# An antibody Fv against a long-chain-fatty-acid--CoA ligase

A lone tyrosine sits in the last helix of this target, beside leucines and a glutamate and just ahead of a histidine-bearing tail. The target is a long-chain-fatty-acid--CoA ligase from Streptomyces ipomoeae, possibly just one domain of it. All structures and outcomes here are model predictions, so experiments could show something different.

Target sequence: MVEGYPMAPLEIEQAIAAHPDVAAALVFGVPDADTGERAIALVEPEPGRRIDPAALLDHLSGRLGAYKHPSEIAVVEKLPVLSSGKLGRQRLAAEYTSSHTG

Starting antibody: VH: EVQLVESGGGLVQPDGSLRLSCAVSGYTFSNKGFWNWIRQTPGKGLEWVASVLLDTIKNYNPSVKGRITISRDGSKNTFYLQMNSLRAEDTAVYYCAKRVSGNGGYALDVWGQGTLVTVSS VL: DIQLTQSPSSLSASVGDRVTITCRASKSIRFGSNNRLNWYQQKPGRAPKLLIYAASNLGSGVPSRFSGSGSGTDFTLTISSLQPEDFATYYCQQYYILPYTFGQGTKVEIK

Antibody residues are marked heavy or light and numbered sequentially along each chain. At the start, heavy CDR-H2 covers a largely hydrophobic patch around target Leu42, Leu92 and that tyrosine, Tyr96, while CDR-H3 reaches target Glu72 and the tail. The light chain meets the stretch from target Arg50 to Leu57 and the strand carrying Ile73.

## Trial 1: heavy Arg99Lys + light Tyr96Phe

This variant, modelled with the target, is seemingly a far weaker binder, with no reliable pose. Heavy Arg99 in CDR-H3 normally hydrogen-bonds to target Ser99. Light Tyr96 in CDR-L3 packs against target Asp52 and Pro53 and hydrogen-bonds to Asp52 and the Ala54 backbone. Lysine has less reach and phenylalanine lacks the hydroxyl, so either replacement could be responsible.

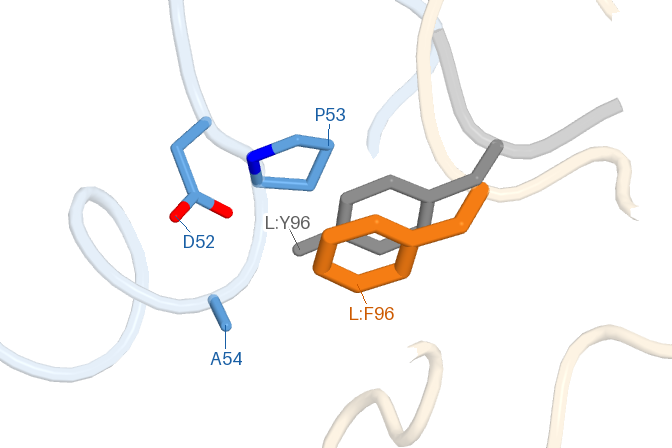
Light Tyr96Phe beside target Asp52, Pro53 and Ala54, with the old side chain gray, the new one orange and target residues blue. Dashes in these pictures mark polar contacts in a single prediction; the text goes by what most predictions agree on, which may be fewer bonds.

## Trial 2: heavy Ile57Met + heavy Tyr106Lys

I'd call this pair a heavy loser for predicted binding. In CDR-H2, heavy Met57 keeps isoleucine's contacts with target Leu42, Val76 and Pro80. In CDR-H3, heavy Lys106 loses tyrosine's packing and hydrogen bond with target Glu72 and only grazes Ala74. That loss is the likelier cause, and a new salt bridge from light Lys27 to target Asp52 does not compensate.

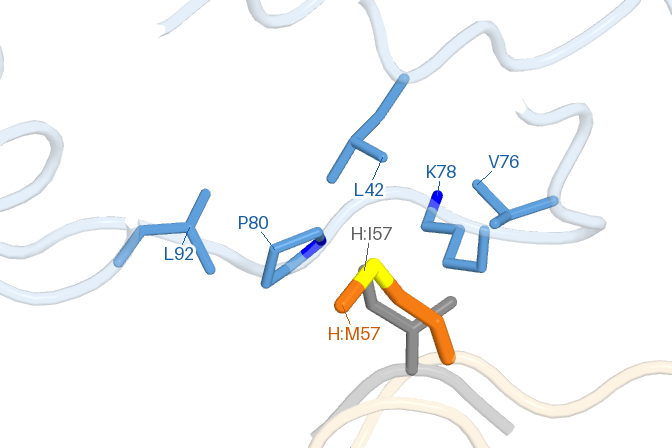
Heavy Ile57Met with target Leu42, Val76 and Pro80.

## Trial 3: heavy Leu54Phe + heavy Asn59Phe

Relative to the running best, these CDR-H2 replacements make a much poorer predicted binder that finds no dependable pose. Heavy Leu54 ordinarily nestles among target Phe28, Leu42, Leu92, Glu95 and Tyr96, and heavy Asn59 hydrogen-bonds to the target Glu77 backbone. A ring may crowd the first site and cannot supply the second bond, but the effects are not separable here.

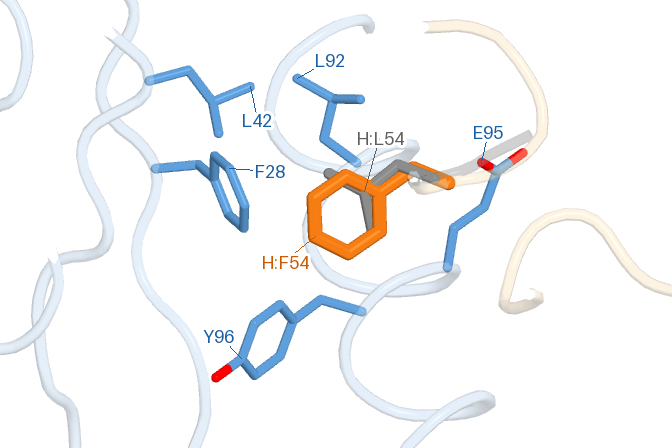
Heavy Leu54Phe, laid onto the earlier pose, among target Phe28, Leu42, Leu92 and Tyr96.

## Trial 4: light Tyr96Trp

The modelled variant appears to be a far weaker binder. No trustworthy pose replaces tyrosine's contacts with target Asp52, Pro53 and Ala54. Tryptophan is bulkier and carries its hydrogen-bond donor elsewhere, so being aromatic is apparently not enough.

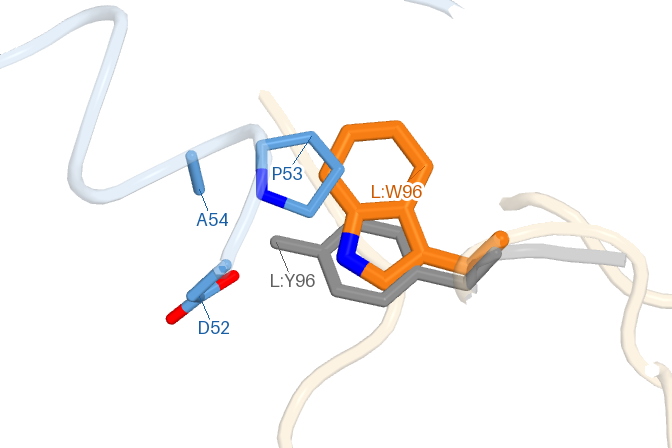
Light Tyr96Trp, laid onto the earlier pose, beside target Asp52, Pro53 and Ala54.

## Trial 5: heavy Leu54Gly

I'd call this a loser for predicted binding. Glycine gives up leucine's hydrophobic packing and merely brushes target Glu95. Hydrogen bonds from heavy Tyr60 to target Glu77 and from heavy Tyr106 to target Glu72 also disappear, suggesting that the leucine steadies the wider interface.

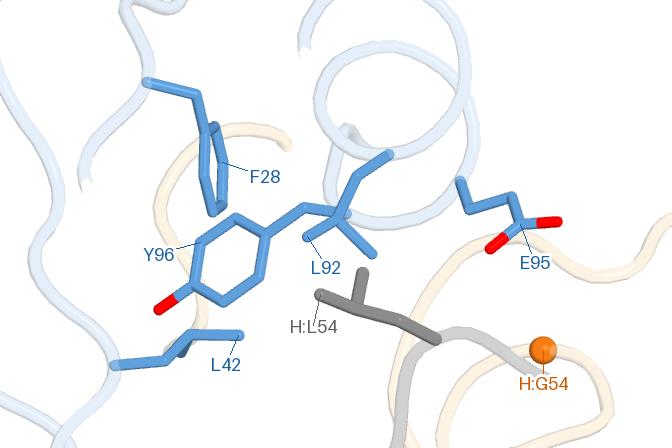
Heavy Leu54Gly with target Phe28, Leu42, Leu92, Glu95 and Tyr96.

## Trial 6: heavy Tyr106Lys

Against the running best, this replacement alone makes a much poorer predicted binder, without a settled pose. It could therefore account for trial 2, though Met57 remains untested by itself. Lysine might seem a natural partner for target Glu72, but a flexible charge apparently cannot replace a ring that both packs and hydrogen-bonds there.

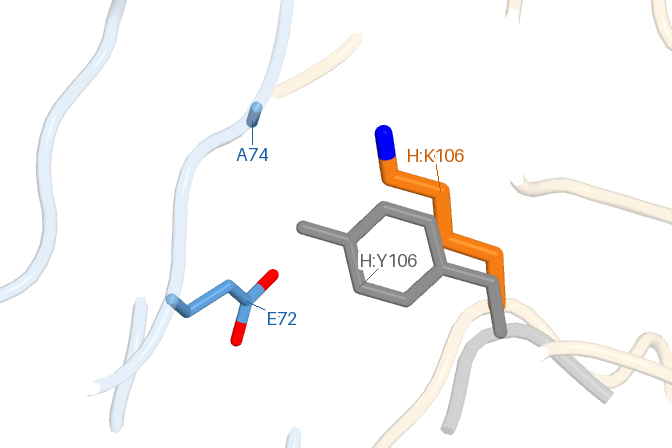
Heavy Tyr106Lys near target Glu72 and Ala74.

## Trial 7: light Arg36Trp + light Ile97Asp

In the model, this variant looks like a far weaker binder, and its placement is uncertain. Light Arg36 in CDR-L1 had hydrogen-bonded to the target Ile73 backbone, while light Ile97 in CDR-L3 only skimmed target Arg50 and Ile51. Tryptophan may break that bond, or aspartate may be repelled by target Asp52; neither is isolated.

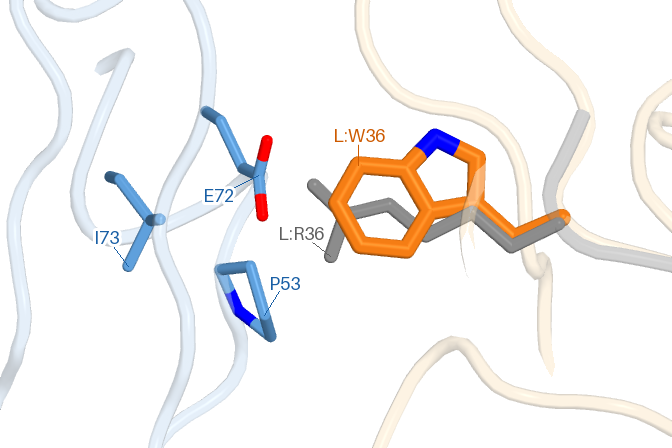
Light Arg36Trp, laid onto the earlier pose, near target Pro53, Glu72 and Ile73.

## Trial 8: heavy Leu54Asn

I'd rate this a major loser for predicted binding, with no convincing pose. Asparagine is close to leucine in size, but brings a polar amide to target Phe28, Leu42 and Leu92. Burying it without partners may cost more than glycine's empty space does.

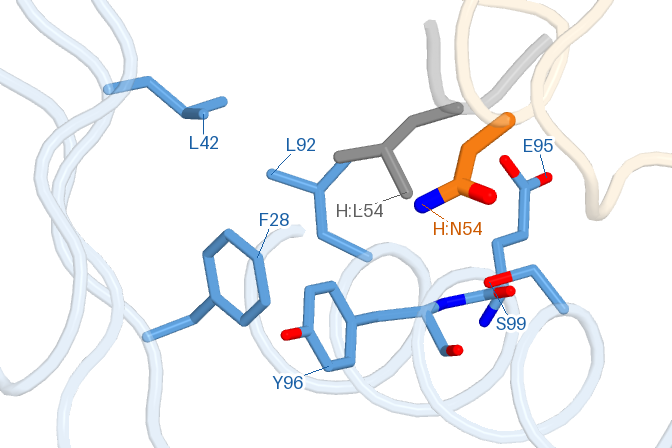
Heavy Leu54Asn, laid onto the earlier pose, among target Phe28, Leu42, Leu92 and Tyr96.

## Trial 9: light Phe31Leu

Compared with the running best, this CDR-L1 replacement gives a poorer predicted binder. Leucine still packs against target Pro53, Leu57 and Ile73 but no longer reaches Glu72, and heavy Tyr60 loses its backbone bond to target Glu77. This patch seems to suit the breadth of a flat ring.

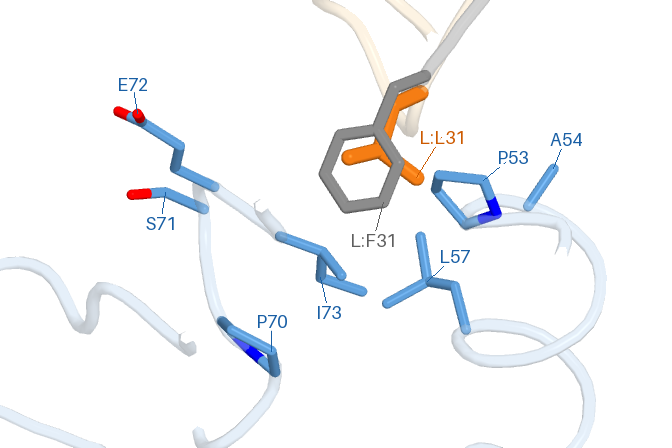
Light Phe31Leu with target Pro53, Leu57, Glu72 and Ile73.

## Trial 10: heavy Lys32Tyr + heavy Gly102Gln

This variant, modelled in complex, is seemingly a stronger binder and becomes the running best. In CDR-H1, heavy position 32 trades faint contact with target Ser98 and Ser99 for faint contact with Glu95. In CDR-H3, heavy Gln102 packs against target His100 and Thr101, where glycine made a backbone-to-backbone bond with His100. Covering the tail may help, but neither replacement can claim the gain alone.

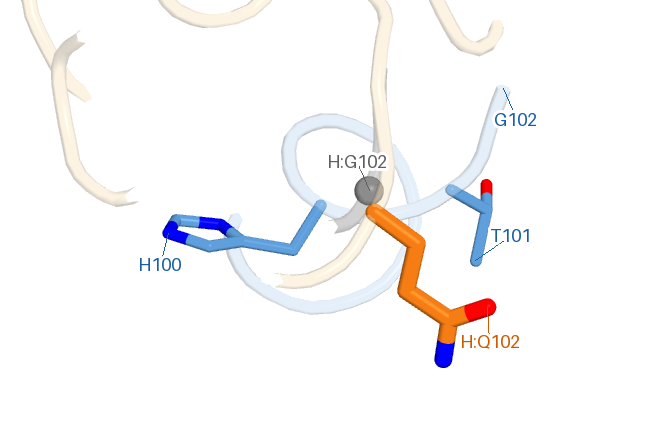
Heavy Gly102Gln beside target His100, Thr101 and Gly102.

## Trial 11: light Leu98Ser

I'd call this neutral for predicted binding, and leucine stays. Serine loses this CDR-L3 position's packing on target Val76 and its backbone bond to Arg50. Light Asp1 also loses its salt bridge to target Arg50, while light Phe31 gains contact with target Ser71. The lost contacts apparently contribute little, or are offset.

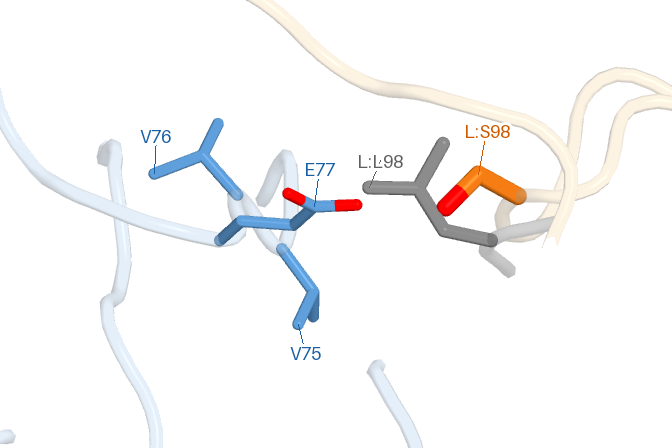
Light Leu98Ser near target Val75, Val76 and Glu77.

## Trial 12: light Tyr96Leu

Relative to the running best, this makes a poorer predicted binder. Leucine retains packing on target Pro53 but loses the hydrogen bonds to Asp52 and Ala54, and extra packing by its neighbours does not make up the difference. The variants at this position all fit a preference for tyrosine's shape and hydroxyl together.

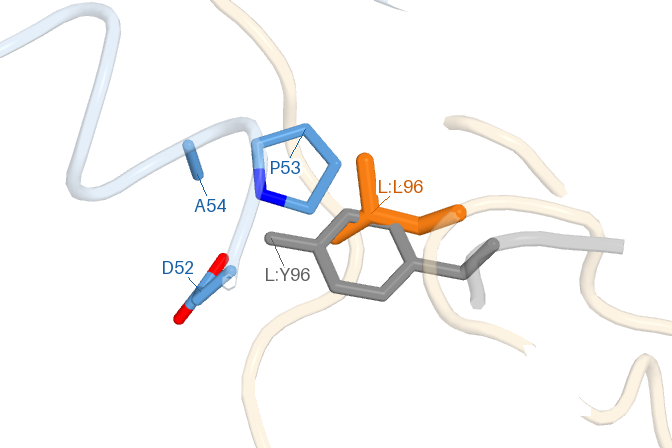
Light Tyr96Leu beside target Asp52, Pro53 and Ala54.

## Trial 13: light Ile97Val

The modelled variant appears to be a stronger binder and is carried forward. Isoleucine only grazes target Arg50 through Pro53, whereas valine packs against Pro53. The shorter side chain may let the loop sit more snugly, even though light Leu98 loses its backbone bond to target Arg50.

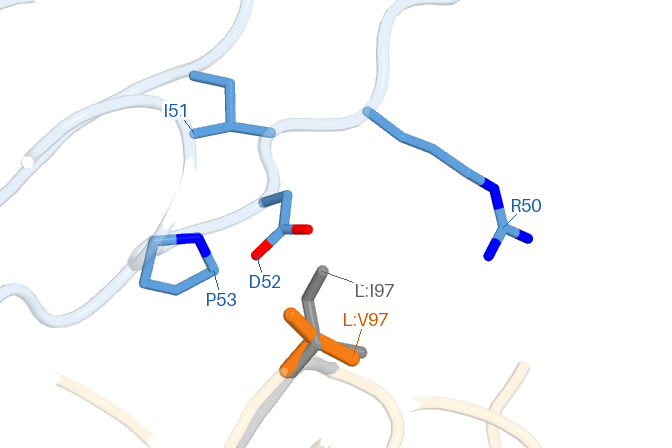
Light Ile97Val alongside target Arg50, Ile51, Asp52 and Pro53.

## Trial 14: light Val97Asn

I'd call this a winner for predicted binding, and it becomes the running best. Asparagine exchanges valine's contact with target Pro53 for a hydrogen bond to the Ile51 backbone and packing on Val75. A compact, neutral amide seems well matched to this available backbone. Meanwhile, heavy Leu54 loses contact with target Leu42.

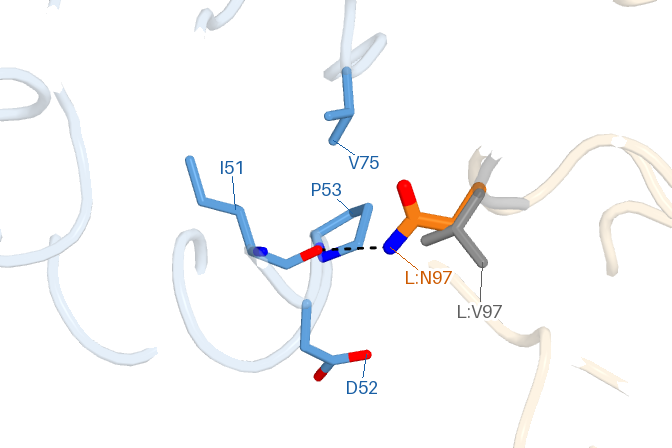
Light Val97Asn with target Ile51, Pro53 and Val75.

## Trial 15: light Arg30Ser

Set against the running best, this CDR-L1 replacement gives an equivalent predicted binder and is not kept. Both side chains only brush target Ala54, so the charge probably matters little. Heavy Tyr32 loses packing on target Glu95 without evident cost.

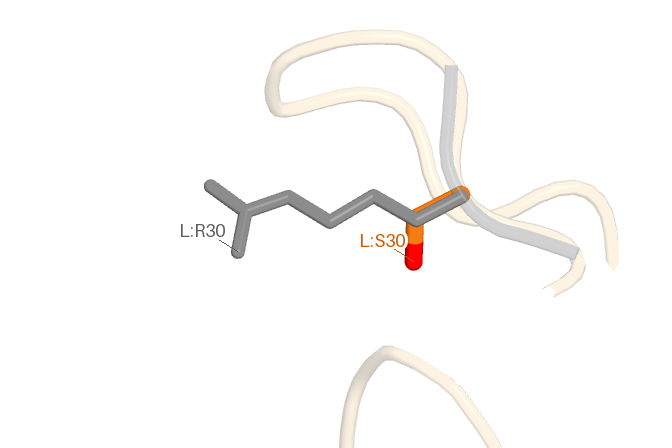
Light Arg30Ser, with no target residue close enough to be drawn.

## Trial 16: heavy Ser101Leu

Modelled with the target, this variant is seemingly no different as a binder, so serine remains. Serine in CDR-H3 makes only glancing contact with target His100, and leucine makes no lasting contact. The added hydrophobic bulk appears to find nothing to cover.

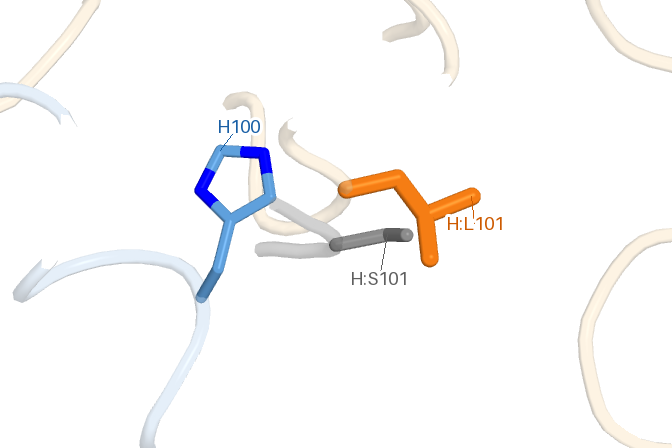
Heavy Ser101Leu near target His100.

## Trial 17: heavy Gln102Tyr

I'd count this a winner for predicted binding, and it is kept. Tyrosine packs against target His100 as glutamine did, perhaps with a better ring-to-ring fit, but the pose also shifts. Heavy Phe34 gains packing on target Tyr96, and heavy Leu53 on target Leu92 and Glu95, while heavy Leu54 loses its packing on target Phe28, Glu95 and Tyr96. The gain may owe as much to this rearrangement as to the ring.

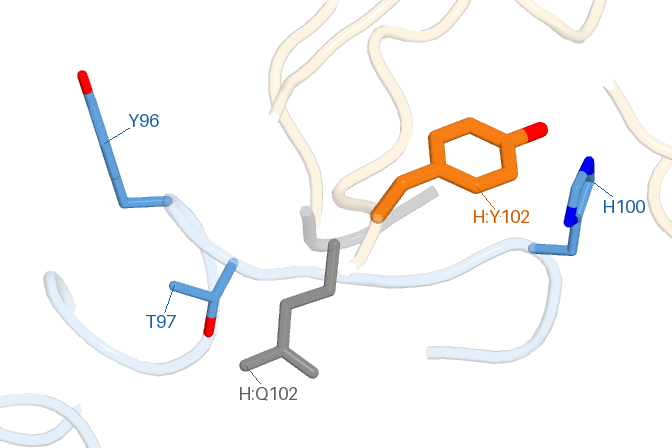
Heavy Gln102Tyr with target Tyr96, Thr97 and His100.

## The resulting design

The overall best carries heavy Lys32Tyr + heavy Gly102Tyr + light Ile97Asn. It is predicted to bind far better than the start, with a confidently modelled interface.

Final antibody: VH: EVQLVESGGGLVQPDGSLRLSCAVSGYTFSNYGFWNWIRQTPGKGLEWVASVLLDTIKNYNPSVKGRITISRDGSKNTFYLQMNSLRAEDTAVYYCAKRVSYNGGYALDVWGQGTLVTVSS VL: DIQLTQSPSSLSASVGDRVTITCRASKSIRFGSNNRLNWYQQKPGRAPKLLIYAASNLGSGVPSRFSGSGSGTDFTLTISSLQPEDFATYYCQQYYNLPYTFGQGTKVEIK

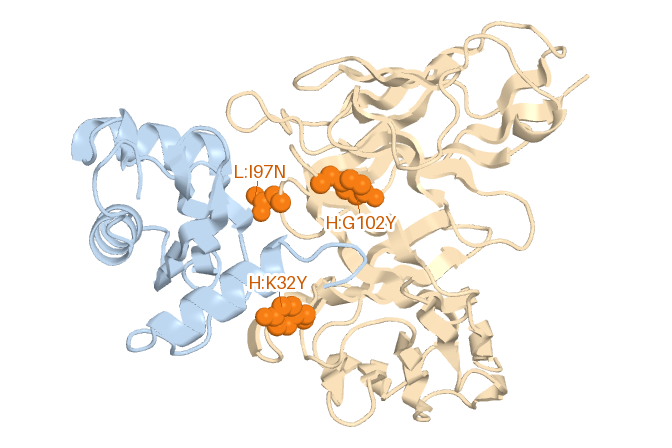
The whole final complex, with the target pale blue, the antibody pale orange and side chains that differ from the start as orange spheres.

## What this target wants

The predictions favor tyrosine at light 96, for packing and hydrogen bonds around target Asp52, and at heavy 106, against target Glu72. They favor a broad hydrophobic ring at light 31, over target Pro53, Leu57 and Ile73. Heavy 54 is best as leucine, although it is tested only before the pose shifts; it ends up against target Arg91 and Leu92, with heavy Leu53 and Phe34 covering target Tyr96.

They also favor a small, neutral hydrogen-bonding side chain at light 97, toward the target Ile51 backbone, and an aromatic at heavy 102, beside target His100. Heavy Tyr32 is supported only as part of a pair. Light 30, light 98 and heavy 101 tolerate the replacements tried.

The models disfavor glycine or asparagine at heavy 54, lysine at heavy 106, tryptophan or leucine at light 96, and leucine at light 31. Heavy Asn59, heavy Arg99 and light Arg36 all bond to target backbone in the final model and merit caution, but their individual importance is unresolved.